Q: The target is the twitching motility protein PilT from Lentisphaerota: MKSIDTNILVRFLVGDDAAQAEIVRKTFERAERRGDSYFVCTAVVLELIWVLESVYELSGDEIRMSFEKMLQLPVLEFENRDIIAKLVESDRRHILDLPDLLIGLNAKIHGCDTTLTFDKKASGSTLFELLH

The starting binder is a nanobody: QVQLQESGGGLVQAGGSLKLSCTASGLTFSDYSMGWFRQIARKKREFVASISSVGGRPNYLDSVKGRFIISRDDAKNTLYLQMNSLKPEDTAVYYCAASQAFFARGIPENYGYWGQGTQVTVSS

Predicted complex (target, then binder):
């Protein structure tokens, strides 16, 4: 099984390079017909969220909707599907932006009680704790 | 074979309304972002409106925002453009386009399938 990096998912979601987007679409279609999948590590998920927010100016809701649909694609095997599901279900009014939410959730799933931070706003979440 | 067919164009007086339709075949319509583009004479195709395959707010060219409404009916494989308060500068050939990207937006290169176009003429 092979992994894919962030720019492959960007081409799949946004399609801002038509030639590369077509290559990605055909690659995923062939893999799906063969019952194959591609690994998507949590680091790529974090980078993807950042790129979609910063470069493409997608809203948190649009990003959640894209992950909701990507969870339905058998060709994508996420490192931790439970983290992705929690991002999709997160309330858009919550304190944490999506990257911070991902960081805190990933630590929690690995058995951490909290994630230390200097960010006073993030420390309002139970996932984070202010470092004094 | 993917086919997109526009209809609903015609001649209308300034201030009037038209509703364009685009029927799609040969694709799973709900998986596609859809867009409307327009072209005046020999100029480049201009983005008008787009609607994603995954939800969210439609995108509009600033000059049509508030006058035009893009919508889709996935059960009928049909894209719509309701054009209100039409102006002479809206006169163009209007094209329907489809993209496999979730968020193709206003970049024509992101759209892999195009219709033949329908003429809209707004008289003063």
């Amino acid at each position: 099984m092979k992994s894919i990096d962030t720019n492959i998912l960007v081409r799949f979601l946004v399609g801002d390079d038509a030639a590369q987007a077509e290559i990605v679409r055909k690659t995923f279609e062939r893999a799906e017909r063969r019952g194959d999948s591609y690994f998507v590590c949590t680091a790529v998920v974090l980078e993807l969220i950042w790129v979609l927010e910063s470069v493409y100016e997608l809203s948190g809701d649009e990003i959640r909707m894209s992950f909701e649909k990507m969870l339905q694609l058998p060709v994508l095997e996420f490192e931790n599907r439970d983290i992705i599901a929690k991002l999709v279900e997160s309330d858009r009014r919550h304190i944490l932006d999506l990257p911070d939410l991902l960081i805190g959730l990933n630590a929690k799933i690995h058995g951490c009680d909290t994630t230390l931070t200097f960010d006073k706003k993030a420390s309002g979440s139970t996932l984070f704790e202010l470092l004094h | 074979q993917v086919q997109l067919q526009e209809s609903g164009g015609g001649l209308v007086q300034a201030g009037g309304s038209l509703k364009l339709s685009c029927t799609a075949s040969g694709l799973t319509f709900s998986d596609y972002s859809m867009g409307w583009f327009r072209q005046i004479a020999r100029k480049k195709r201009e983005f008008v409106a787009s609607i994603s395959s995954v939800g969210g707010r439609p995108n509009y060219l600033d000059s049509v925002k508030g006058r035009f409404i893009i919508s889709r009916d996935d059960a009928k494989n049909t894209l719509y453009l309701q054009m209100n308060s039409l102006k002479p500068e809206d006169t163009a050939v209007y094209y329907c386009a489809a993209s496999q990207a979730f968020f193709a937006r206003g970049i024509p290169e992101n759209y892999g399938y195009w219709g033949q176009g329908t003429q809209v003429t707004v008289s003063s």

Where do they meet?

A: Structures and binding changes alike are computed here, not measured in a lab. Numbering runs sequentially along each chain, not by an antibody scheme. The target offers hydrophobic Phe12, Leu13 and Val14, a loop at Gly15 and Asp16, and a helical stretch bearing Glu62, Met65, Ser66 and Lys69. The binder's CDR3 loop makes most of the contact, with Phe102 and Phe103 both forming backbone hydrogen bonds to target Leu13. Each trial mutates the parent sequence, meaning the best design so far.

Q: How would G55A+F103Y change the interaction with the target?

A: It is predicted to strengthen it, and this variant becomes the parent sequence. In CDR2, Ala55 rests against target Met65, which glycine only grazed. Binder Tyr103 keeps the contacts with target Leu13 and Leu58 and adds hydrogen bonds to Ser66 and the Glu62 backbone, plausibly through its hydroxyl. Elsewhere, binder Arg57 gains a salt bridge to target Glu62, while target Lys69 trades its salt bridge with binder Asp31 for hydrogen bonds to that residue's backbone and binder Ser53. Neither mutation can take sole credit.

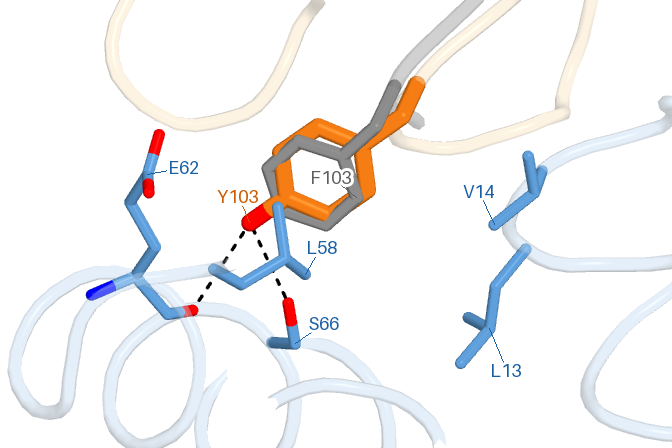
F103Y is shown with the old side chain in gray, the new in orange, and target Leu13, Leu58, Glu62 and Ser66 in blue. Each close-up shows one of several predicted models, with close polar atoms joined by dashes; the text goes by what most predictions agree on, which may be fewer bonds.

Q: Is it true that S53L+R105F would leave binding unaffected?

A: No, predicted binding drops sharply, leaving no reliable placement for the binder. Leucine cannot make binder Ser53's side-chain hydrogen bond to target Lys69. In CDR3, Arg105 lies against target Val14 and Asp16, and phenylalanine removes a positive charge beside that acid. Either loss could matter.

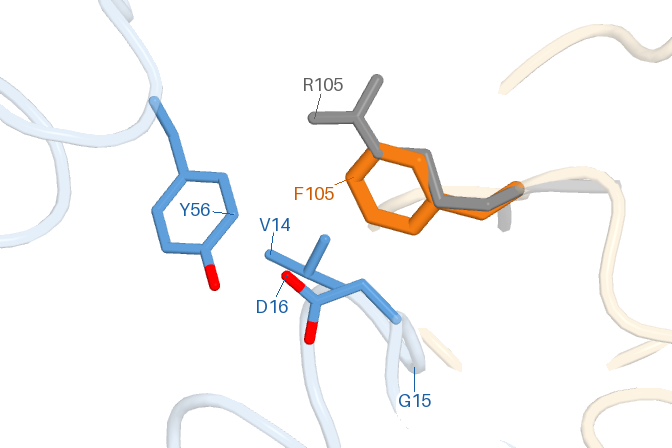
R105F is overlaid on the parent's pose beside target Val14, Gly15, Asp16 and Tyr56.

Q: Tell me what Y103V+G112I does to affinity.

A: It greatly lowers predicted affinity, and the new contacts are uncertain. Valine lacks the reach and hydroxyl with which binder Tyr103 engages target Leu58, Glu62 and Ser66. Isoleucine also adds hydrophobic bulk where CDR3's Gly112 skims target Arg25, so both may contribute.

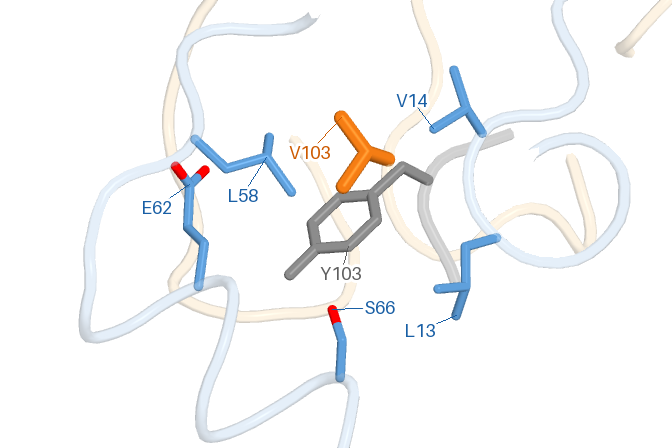
Y103V is shown with target Leu13, Leu58, Glu62 and Ser66.

Q: Is R57L+I107V tolerated without loss of affinity?

A: No, much of the predicted affinity is lost, and no dependable complex emerges. Leucine cannot keep binder Arg57's salt bridge to target Glu62, while valine shortens CDR3's Ile107 where it lies along target Asp16, Asp17 and Ala18. Removing the charge is the bigger chemical change, but its effect is not isolated.

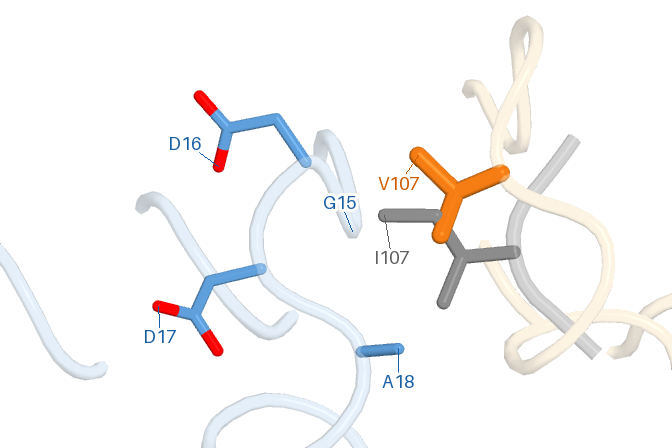
I107V is shown with target Gly15, Asp16, Asp17 and Ala18.

Q: Explain briefly how A101F+N110R changes binding.

A: It severely erodes modelled binding. Both CDR3 residues make only light contact in the parent, Ala101 with target Phe12 and Leu13, and Asn110 with target Val14, Gly15, Ala21 and Arg25. The variant's position is unresolved, but the ring may crowd the interface, or the new arginine may repel target Arg25.

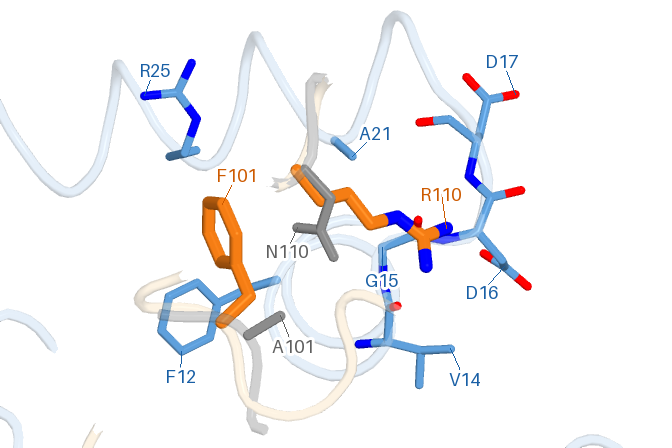
A101F+N110R is overlaid on the parent's pose near target Phe12, Val14, Gly15, Asp16 and Arg25.

Q: Is the Y103H+I107P variant a poorer binder than the parent sequence?

A: Yes, it is predicted to be far poorer, with no settled binding arrangement. Histidine can form hydrogen bonds, but may be too short to reach target Glu62 and Ser66 as binder Tyr103 does. Proline could also distort CDR3 where Ile107 meets target Asp16 through Ala18.

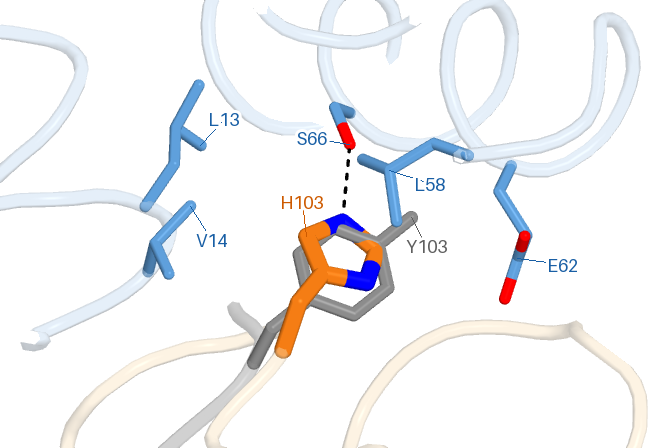
Y103H is shown with target Leu13, Leu58, Glu62 and Ser66.

Q: How would R105K+G112Q change the interaction?

A: It likely wouldn't change predicted binding, so the parent sequence stays. Binder Lys105 keeps the positive charge and the contacts with target Val14 and Asp16, and adds Tyr56. Binder Gln112 and Gln100 settle against target Arg25. These gains may be offset as binder Phe102 loses target Leu73, and binder Ile107 loses target Asp17 and Ala18.

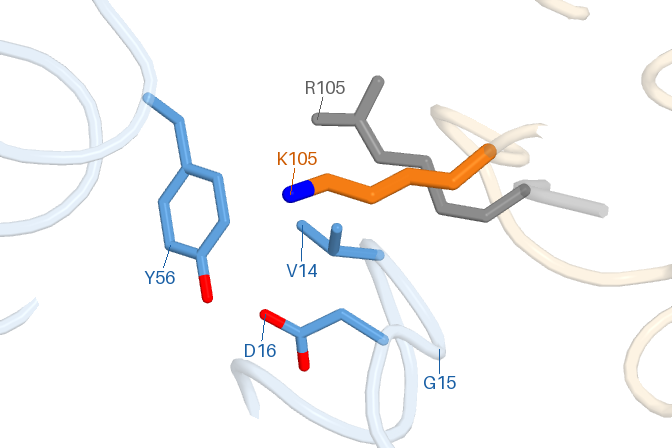
R105K is shown with target Val14, Gly15, Asp16 and Tyr56.

Q: Would Q100Y+F102L leave binding unaffected?

A: No, computed binding falls steeply, and the new contacts cannot be trusted. Binder Phe102 nestles among target Phe12, Leu13, Ser66, Lys69, Met70 and Leu73, a pocket that leucine may underfill. Tyrosine also puts a bulky ring where CDR3's Gln100 only brushes target Phe12, Glu29 and Glu32.

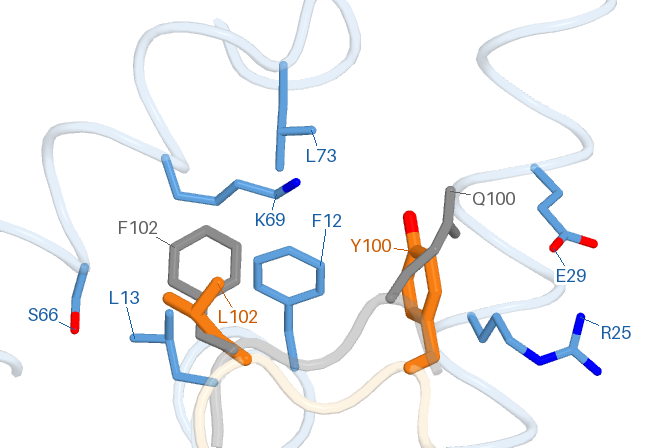
Q100Y+F102L is shown with target Phe12, Leu13, Arg25, Glu29, Ser66 and Lys69.

Q: Tell me what Q100F alone does to affinity.

A: It lowers predicted affinity greatly. A rigid, nonpolar ring replaces a flexible, polar side chain near target Phe12, Glu29 and Glu32. The old contacts are faint and the variant has no clear placement, so contacts do not explain the drop.

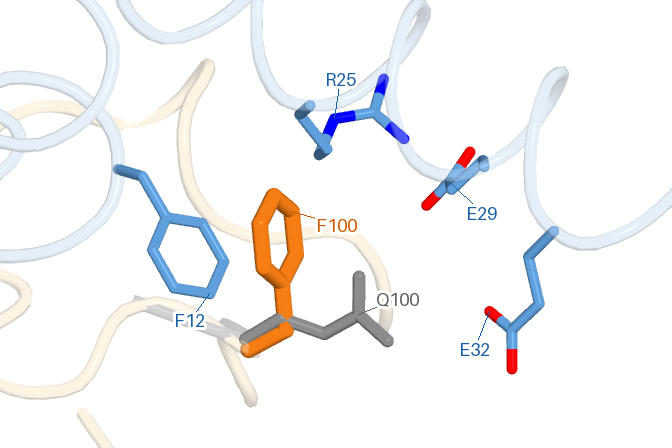
Q100F is shown with target Phe12, Arg25, Glu29 and Glu32.

Q: Is D31E+N110H tolerated without loss of affinity?

A: No, the expected loss is large, and the bound structure becomes uncertain. In CDR1, Asp31 bonds to target Lys69 through its backbone, which glutamate could in principle preserve. Histidine may fit poorly where binder Asn110 approaches target Val14 and Gly15, but the contacts give no clear cause.

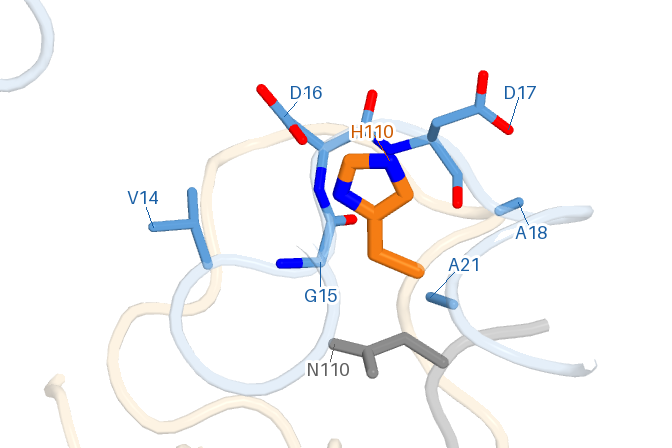
N110H is shown with target Val14, Gly15, Asp16, Ala18 and Ala21.

Q: Explain how A101L changes binding.

A: It boosts predicted binding and is carried into the parent sequence. Where alanine hardly reached the target, binder Leu101 packs against target Leu13, Val14 and Gly15, probably filling spare room over this nonpolar patch. Binder Arg57 also gains packing with target Leu58 and Glu62, and binder Asn110 with target Ala18, though some other CDR3 contacts loosen.

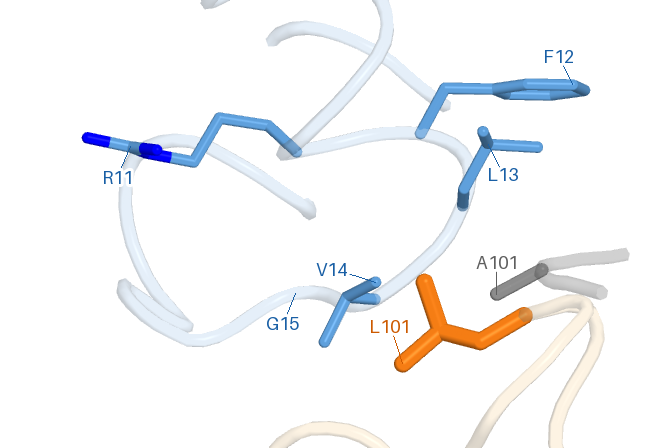
A101L is shown with target Phe12, Leu13, Val14 and Gly15.

Q: Is the R57P+L101M variant a poorer binder than this parent sequence?

A: Yes, far poorer in the prediction, which finds no convincing fit. Proline removes binder Arg57's salt bridge to target Glu62 and constrains the CDR2 backbone. Methionine stays hydrophobic but lacks leucine's branched shape against target Leu13 through Gly15. Their effects cannot be separated.

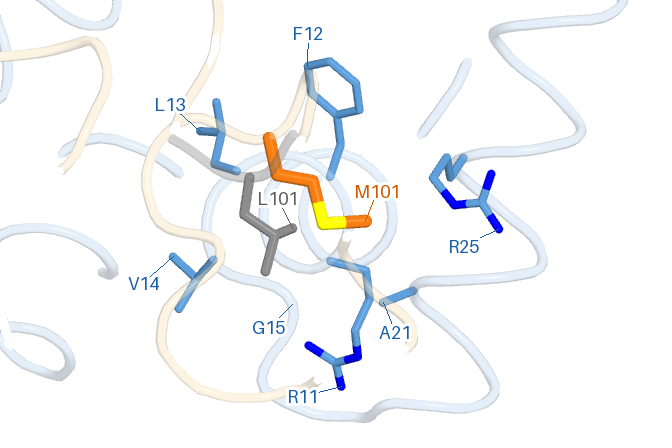
L101M is shown with target Phe12, Leu13, Val14 and Gly15.

Q: How would F102R change the interaction?

A: It is expected to weaken it drastically, leaving the binder's position in doubt. Binder Phe102 sits among target Phe12, Leu13, Ser66, Lys69 and Met70. Arginine would bring a positive charge into a largely nonpolar pocket beside a lysine, which is probably costly.

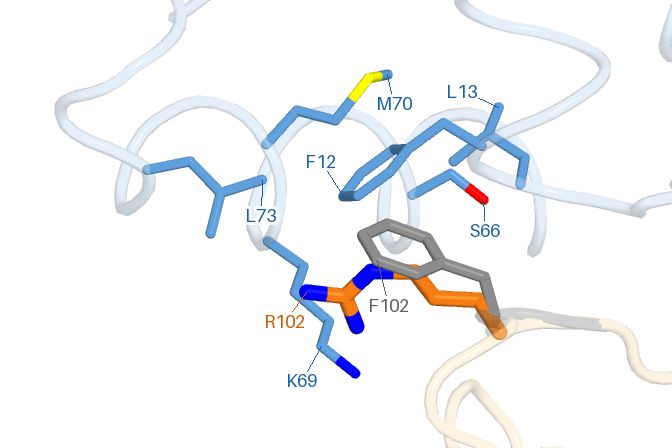
F102R is overlaid on the parent's pose among target Phe12, Leu13, Ser66, Lys69 and Met70.

Q: Is it true that F102M would leave binding unaffected?

A: No, predicted binding drops, though less than with arginine. Binder Met102 keeps the backbone bond to target Leu13 and still touches Leu13, Ser66 and Lys69, but loses Phe12 and Met70. Binder Asp31 also loses its bond to target Lys69. The pocket seems to need the ring's breadth as well as its hydrophobicity.

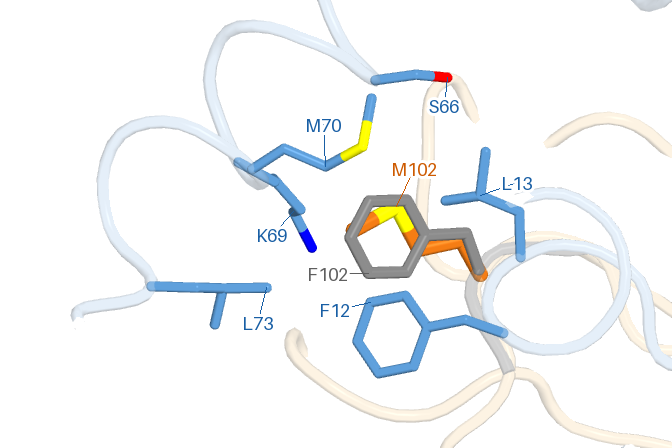
F102M is shown with target Phe12, Leu13, Ser66, Lys69 and Met70.

Q: Tell me what L101F does to affinity.

A: It lowers computed affinity sharply, with no well-defined complex. The ring may be too large or rigid for the space binder Leu101 occupies against target Leu13, Val14 and Gly15. That reading also fits the earlier A101F+N110R trial.

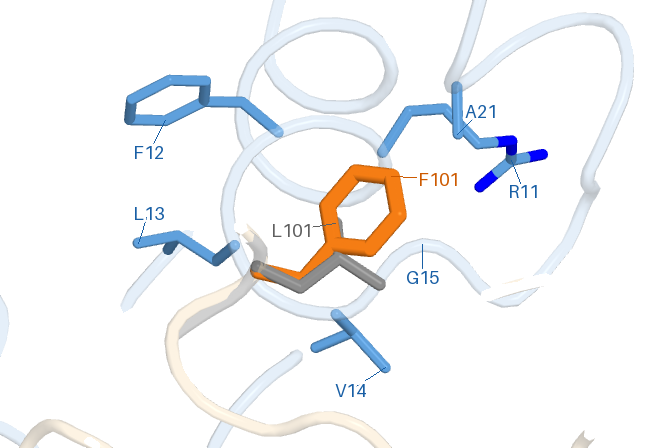
L101F is shown with target Phe12, Leu13, Val14 and Gly15.

Q: Is R57W+R105Y tolerated without loss of affinity?

A: No, predicted affinity falls a long way, and the binder cannot be placed with confidence. Tryptophan gives up binder Arg57's charge pairing with target Glu62 and may crowd target Leu58. Binder Arg105 has only slight contact with target Val14, Asp16 and Tyr56 here, though losing its charge could also matter.

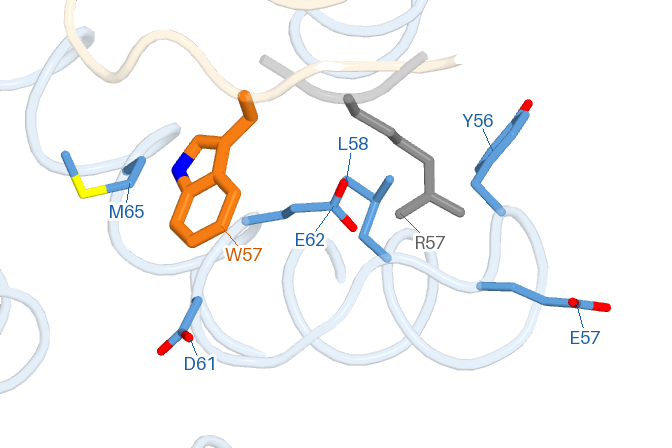
R57W is shown with target Tyr56, Leu58, Glu62 and Met65.

Q: Explain briefly how P58T+Q100F changes binding.

A: It boosts modelled binding, and the variant becomes the parent sequence. Binder Gln100 only skimmed target Arg25 and Glu29, whereas the new ring lies against target Phe12, Ala21 and Arg25. Position 58 in CDR2 makes no lasting target contact as either proline or threonine. Since Q100F alone fared badly earlier, its effect seems to depend on context: binder Leu101 may position the ring, Thr58 may relax CDR2, or both.

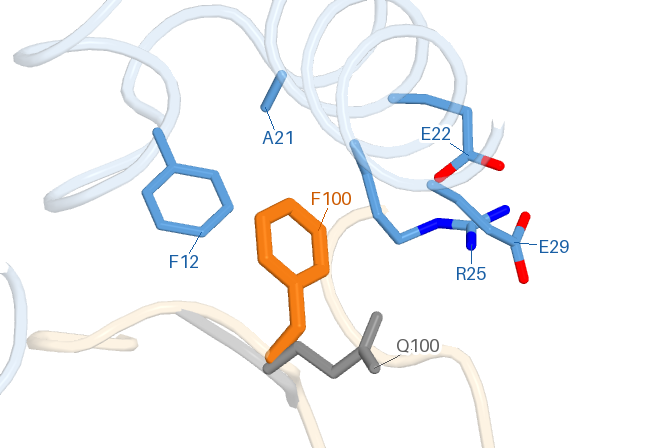
Q100F is shown with target Phe12, Ala21, Glu22, Arg25 and Glu29.

Q: Which design is best overall?

A: The one carrying G55A+P58T+Q100F+A101L+F103Y, which has a confidently modelled interface and is predicted to bind far better than the start: QVQLQESGGGLVQAGGSLKLSCTASGLTFSDYSMGWFRQIARKKREFVASISSVAGRTNYLDSVKGRFIISRDDAKNTLYLQMNSLKPEDTAVYYCAASFLFYARGIPENYGYWGQGTQVTVSS

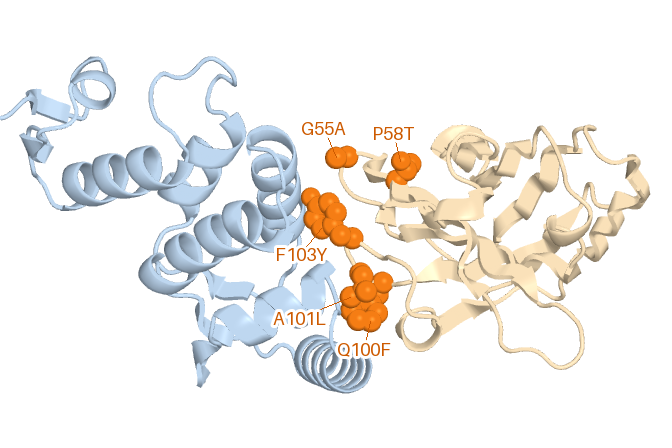
The final complex is shown with the target in pale blue, the binder in pale orange, and side chains that differ from the start as orange spheres.

Q: What does this target want from a binder?

A: The predictions favor a hydrophobic CDR3 fitted around target Phe12 through Gly15, with backbone bonds to Leu13. Single mutations give the clearest support to leucine at binder position 101 and phenylalanine at 102. Paired mutations support tyrosine at 103 for hydrogen bonds to target Glu62 and Ser66, and binder Ala55 against target Met65. Binder Phe100 is favored only in the design that also has Leu101 and Thr58.

Around that core, the predictions favor keeping polar partners: binder Arg57 for target Glu62, binder Ser53 and the Asp31 backbone for target Lys69, binder Asn110 for the target Gly15 backbone, and a positive side chain at binder 105 for target Asp16, a salt bridge in the final design.

In the binder, they disfavor phenylalanine at 101 and arginine or methionine at 102. Smaller side chains at 103 or 107, and uncharged ones at 57 or 105, also look best avoided, though that evidence comes only from paired mutations.